Mutating a minibinder against nucleoside diphosphate kinase

The target is nucleoside diphosphate kinase from Haloarcula marismortui.

Target sequence: MSEHERTFVMVKPDGVQRGLIGDIVSRFEDRGLKMVGGKFMQIDQELAEEHYGEHEDKPFFDGLVDFITSGPVFAMVWEGQDATRQVRTMMGETDPAESAPGTIRGDYGLDLGRNVIHGSDHEDEGANEREIELFFDEAELVDWDQIDSSWLYE

Starting binder: QILKFSDEQFDELLELAEEYSELDKDVRSIVKKLLNEEDNELKPFPGGLDPNDKLIVEFYDKAMEIANR

Nothing here rests on measurement; every structure and every effect on binding is predicted.

The first mutation, D26N, leaves predicted affinity for the target about as it is. Asp26, in the binder's second helix, hydrogen bonds to target Thr94 and the backbone of Asp95, but sits close to the negative charge of Glu93. Asparagine removes that repulsion and only grazes the same loop, so the relief and the lost bonds may cancel. The starting binder remains the best design so far.

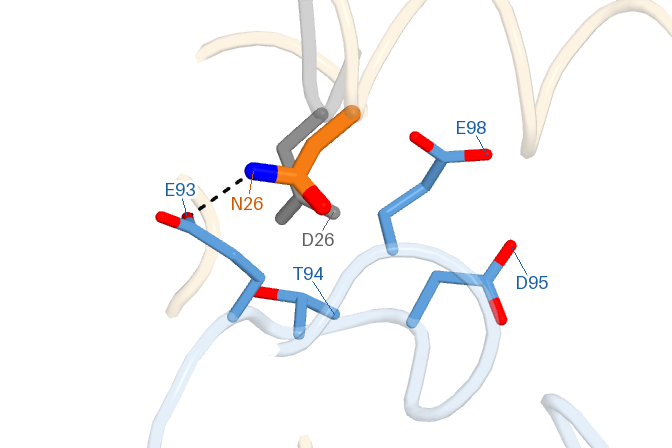
D26N, with the old side chain in gray, the new one in orange, and target Glu93, Thr94, Asp95 and Glu98 in blue. These views use one predicted model apiece and draw its polar contacts as dashes; the description keeps to bonds found in a majority of the models.

Due to G48W and N52Y, the predicted interaction is severely undermined. Both lie in the binder loop between the second and third helices, where the Gly48 backbone hydrogen bonds to target Lys12 and Asn52 to the backbone of target Gly119. The variant cannot be placed reliably on the target. Large rings may simply not fit here, though either mutation could be responsible, and neither is kept.

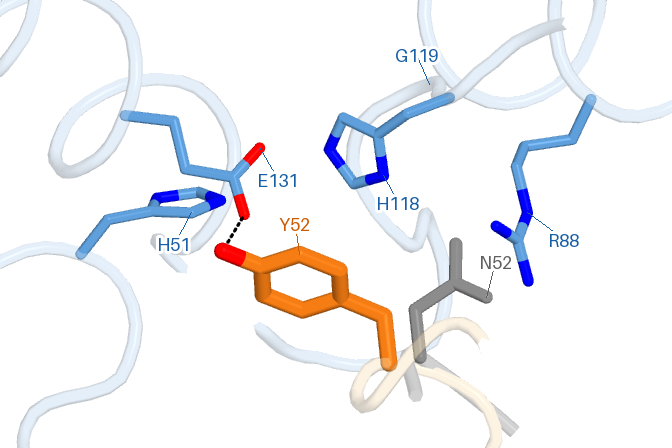
N52Y, with target His51, Arg88, His118, Gly119 and Glu131.

The thing to know about N52D with L55K is that the pair strengthens the modelled interaction. Binder Asp52 gives up the bond to target Gly119, forming instead a salt bridge with Arg105, a hydrogen bond to Thr94 and a backbone hydrogen bond to Arg88. Binder position 55, in the third helix, has no lasting contact before or after, and its neighbor Lys54 loses a salt bridge to target Asp124. A carboxylate beside arginines is the likely benefit, although the mutations are not tested separately. Both carry forward.

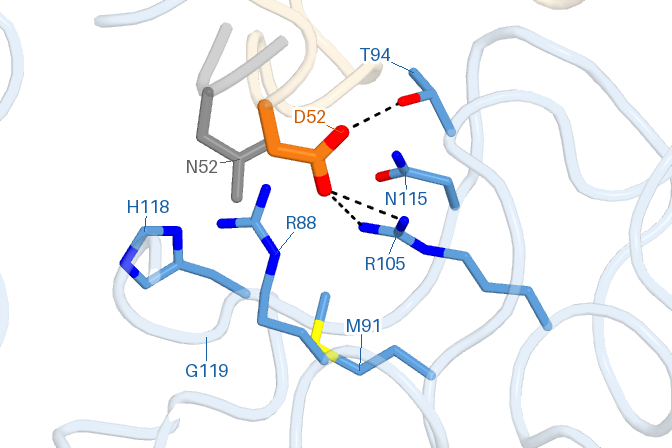
N52D, with target residues including Arg88, Thr94, Arg105 and Gly119.

Add K25Y and Y60I, and the binder is expected to bind far less readily. In the best design so far, binder Lys25 forms a salt bridge with target Glu93, and binder Tyr60 rests against target Phe60. The variant has no dependable bound structure, so its contacts are unknown. Giving up a charge pair and an aromatic contact together is a plausible cause. Both mutations are dropped.

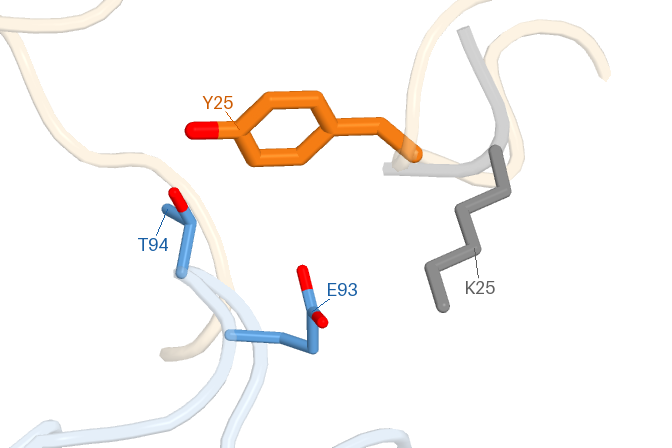
K25Y near target Glu93 and Thr94, with the variant laid onto the earlier design's pose.

Next, P46Y lowers predicted affinity. Pro46 in the binder loop sits against target Leu112 and Gly113, whereas tyrosine keeps only Gly113. Binder Leu34 also leaves target Leu112, and binder Phe45 leaves target Leu64. Losses beyond the mutated site suggest that proline's rigid ring helps hold the loop in shape. Pro46 stays.

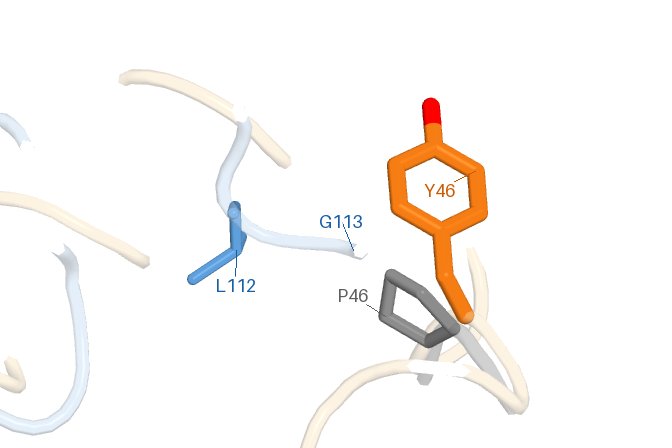
P46Y, with target Leu112 and Gly113.

With F45I, the computed interaction is reinforced. Binder Phe45 touches target Phe60 and Leu64, while the smaller isoleucine reaches only Phe60, and binder Pro51 loses contact with target Tyr52. In exchange, binder Gly48 gains a backbone-to-backbone hydrogen bond with target Asn115. Less bulk at position 45 may let the loop settle into a better backbone fit, which would explain a gain despite reduced packing. Ile45 joins the best design so far.

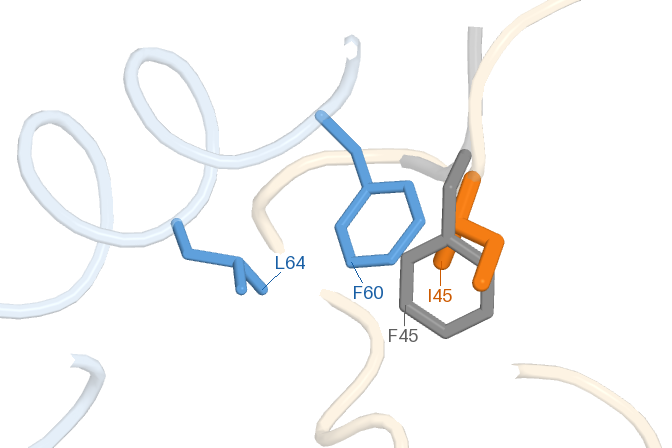
F45I, with target Phe60 and Leu64.

What matters about D50L with V57H is that the pair greatly weakens the predicted interaction. Binder Asp50 lies against target Lys12 and hydrogen bonds to Tyr52 and His118, while binder Val57 touches target His55 and Lys58. No trustworthy binding arrangement emerges for the variant. Leucine can neither make those side-chain bonds nor complement the lysine's charge, so it is the natural suspect, but His57 may contribute. Neither is kept.

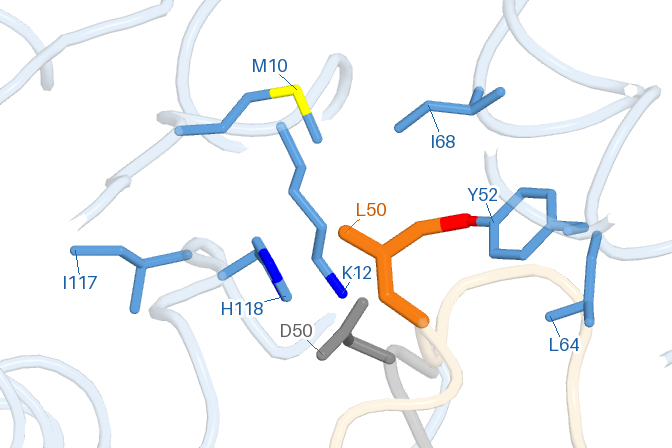
D50L, with target residues including Lys12, Tyr52 and His118.

Given D52Q and K54N, the binder is predicted to bind much less readily. Binder Gln52 touches more of the target, including Met91, but offers Arg105 a neutral hydrogen bond in place of a salt bridge. Binder Lys54 hydrogen bonds to the backbone of target Glu123, whereas Asn54 merely brushes Asp121. The bonds from binder Gly48 to target Asn115 and from binder Asp50 to target Tyr52 also go. Extra packing apparently cannot cover these polar losses, and the pair is discarded.

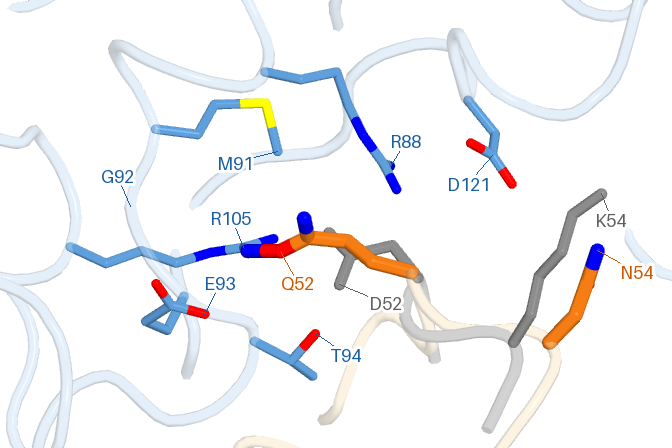
D52Q and K54N, with target residues including Arg88, Met91, Arg105 and Asp121.

As for K33I with Y60S, predicted affinity falls sharply. Binder Ile33 still touches target Leu112 but cannot make the lysine's salt bridge to Asp95. Binder Ser60 still reaches target Phe60, though with much less surface to offer than tyrosine. The salt bridge from binder Lys25 to target Glu93 disappears too. The grip of both the second and third helices may be loosened, and neither mutation is retained.

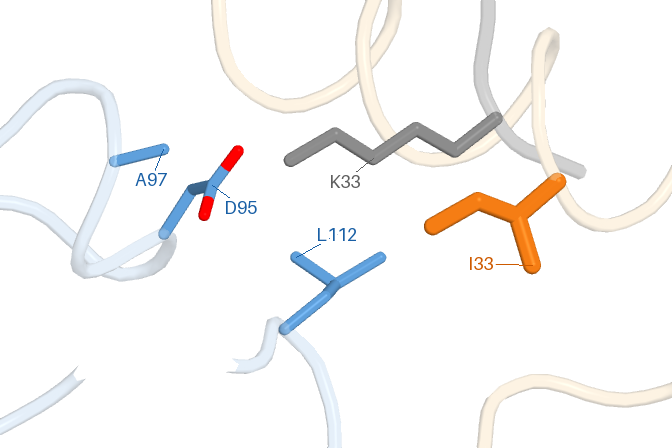
K33I, with target Asp95, Ala97 and Leu112.

Due to I30V and G48D, the modelled interaction is badly undermined. Shortening binder Ile30 to valine keeps target Leu112 in reach but loses Thr94. Binder Asp48 keeps the backbone bond to target Lys12 and adds contacts with Phe67, Gly113 and Arg114, yet it loses the bond to Asn115 and brings its negative charge near Asp14. That repulsion could outweigh the new contacts, though the valine's share is unknown. The best design so far is unchanged.

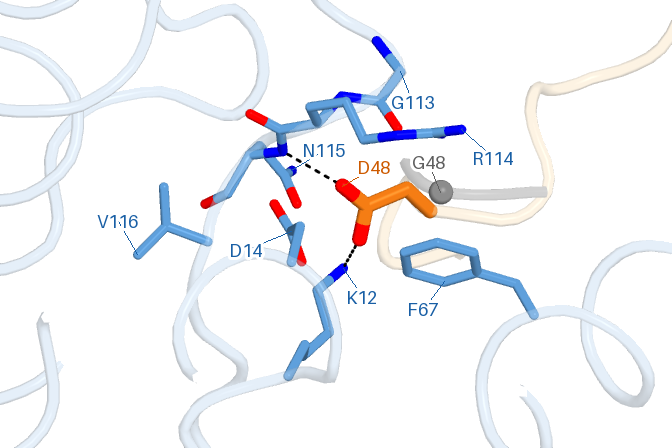
G48D, with target residues including Lys12, Asp14, Phe67, Arg114 and Asn115.

The point about I45F with D61N is that the pair weakens the predicted interaction. Restoring binder Phe45 recovers contact with target Leu64 and again costs the bond between binder Gly48 and target Asn115. Binder Asn61 stays against target Lys58 without the aspartate's salt bridge. Undoing F45I could account for the decline alone, so this says little about the value of that bridge. Ile45 and Asp61 stay in the binder.

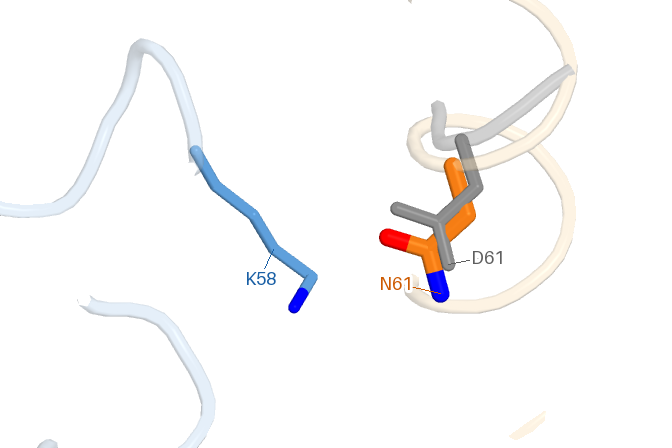
D61N, with target Lys58.

Put in G47A and D53H, and the binder is computed to bind far less readily. Binder Gly47 skims target Gly63, Leu64 and Phe67, and alanine comes to rest on Gly63. Binder position 53 hardly meets target Thr94 as either residue. Farther off, binder Lys25 and Leu34 lose target Glu93 and Leu112, respectively. The local contacts do not explain so large a drop, though an altered loop shape might. Both mutations are left behind.

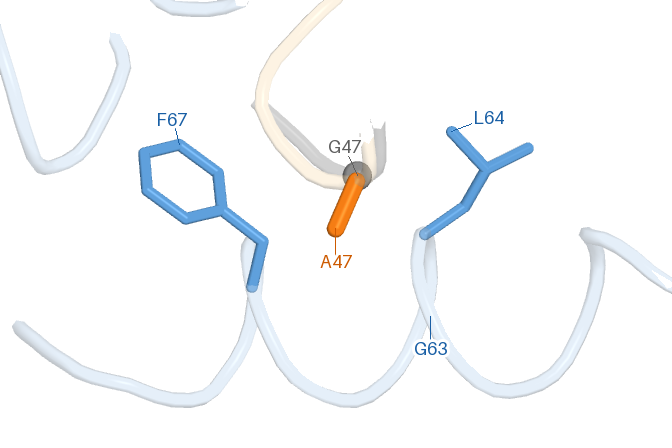
G47A, with target Gly63, Leu64 and Phe67.

Turning to D52N with M64H, predicted affinity goes down. Binder Asn52 hydrogen bonds to target Arg88, Gly92, Thr94 and Arg105, but the aspartate's salt bridge is gone. Binder His64 lies against target Pro59 just as methionine does, while binder Lys33 slips off target Leu112. The result again suggests that charge matters at position 52, with the caveat that the histidine is not tested alone. Neither carries forward.

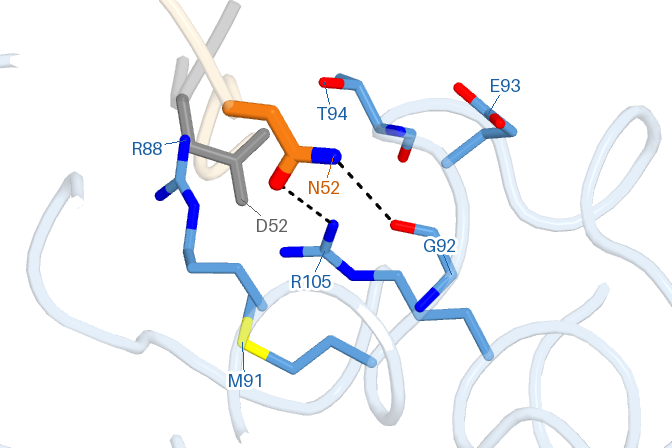
D52N, with target residues including Arg88, Gly92, Thr94 and Arg105.

Under D52S and Y60M, the predicted interaction suffers heavily. Binder Ser52 hydrogen bonds to target Arg105 but loses the salt bridge and the bond to Thr94. Binder Met60 makes only glancing contact with target Phe60, where tyrosine sits against it. Binder Asp50 picks up its own salt bridge to target Arg105, apparently too little compensation, and binder Gly48 loses its bond to target Asn115. The variant is set aside.

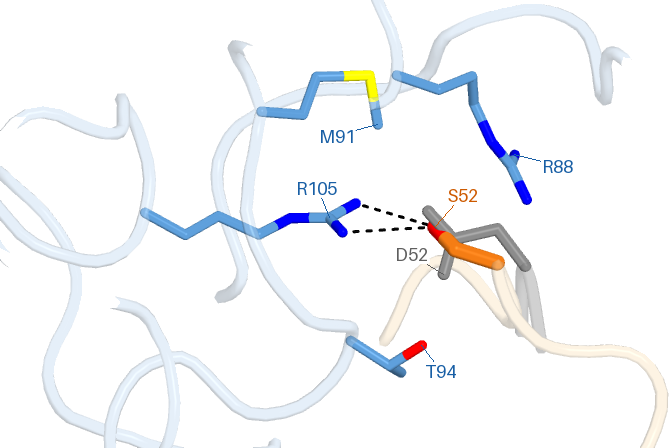
D52S, with target Arg88, Met91, Thr94 and Arg105.

The thing to know about D26G with I30F is that the pair leaves the modelled interaction roughly alone. Binder Gly26 sheds both the aspartate's bonds to target Thr94 and its repulsion with Glu93. Binder Phe30 only brushes target Leu112, where isoleucine touches both Thr94 and Leu112, and the bond from binder Gly48 to target Asn115 is lost. Charge relief may offset some of this, as with D26N, but the contacts do not fully explain the tolerance. With no gain, the pair is not kept.

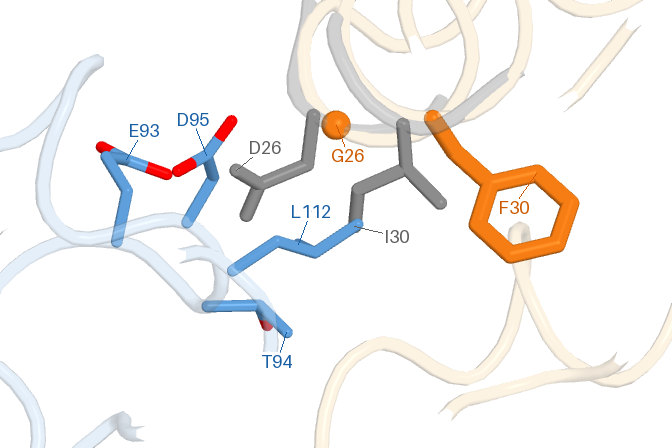
D26G and I30F, with target Glu93, Thr94, Asp95 and Leu112.

Carrying D50L and V57R, the binder is expected to bind much less readily. Binder Asp50 again surrenders the carboxylate that bonds to target Tyr52 and His118, and a positive arginine replaces the valine beside target His55 and Lys58. The bound position is too uncertain to read contacts from. D50L is common to this variant and the earlier one with V57H, but both also remove binder Val57, so the blame cannot be divided. Both original residues stay.

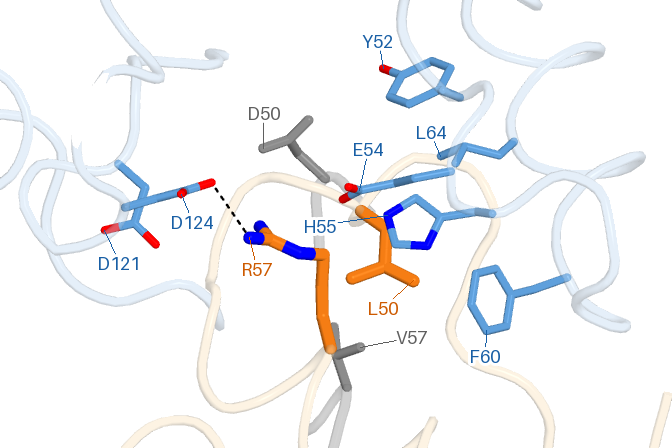
D50L and V57R, with target residues including Tyr52, Glu54, His55 and Phe60.

On to V31I with L49M, which improves predicted affinity. Binder position 31, in the second helix, makes no persistent target contact as valine or isoleucine. Binder Met49 keeps leucine's contacts with target Thr94 and Leu112 but not Asn115. Binder Pro51 regains target Tyr52, while binder Lys25 and Leu34 lose target Glu93 and Leu112. The contacts give no clear reason for the gain: flexible methionine may seat the loop better, or isoleucine may adjust the binder's own packing. Both are kept.

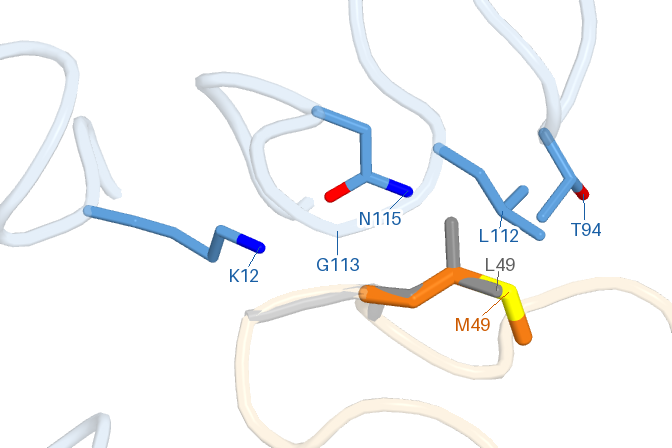
L49M, with target Lys12, Thr94, Leu112, Gly113 and Asn115.

That variant is the best overall. It carries V31I, F45I, L49M, N52D and L55K, is predicted to bind far better than the starting binder, and has a confidently modelled interface.

Final binder: QILKFSDEQFDELLELAEEYSELDKDVRSIIKKLLNEEDNELKPIPGGMDPDDKKIVEFYDKAMEIANR

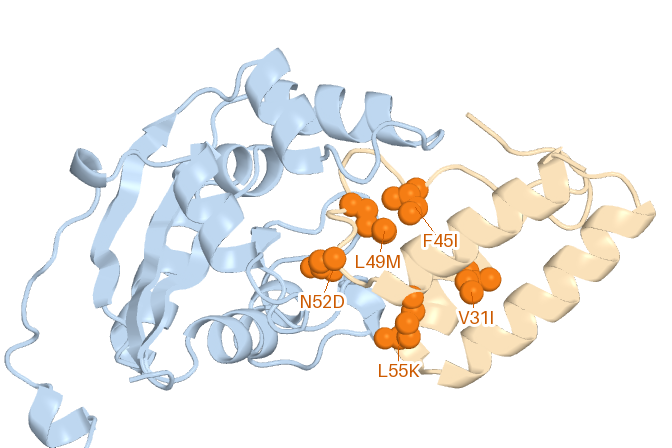
The final complex, with the target in pale blue, the binder in pale orange and side chains that differ from the start as orange spheres.

For this target, the predictions favor a closely fitted binder loop with aspartates at positions 50 and 52. The first sits among target Lys12, Tyr52 and His118, and the second pairs with Arg105 beside Arg88. Around them, the loop does best with isoleucine at 45 against target Phe60, proline at 46 against Gly113, methionine at 49 against Thr94 and Leu112, and glycines at 47 and 48, the latter offering its backbone to target Lys12 and Asn115.

On the binder's flanking helices, the favored design keeps Lys33 opposite target Asp95, a compact Val57 against target His55 and Lys58, and an aromatic Tyr60 against target Phe60. Binder positions 26 and 30 look more negotiable, since D26N and the D26G and I30F pair change little.

The predictions argue against neutral residues at binder positions 50 and 52, bulk or negative charge at 48, aromatic rings at 45 and 46, and loss of the ring at 60. Apart from positions 45 and 46, those warnings come from paired mutations and remain inferences. Added contact alone is a poor guide here: the predictions tend to favor matched charges and side chains that leave the loop room to fit.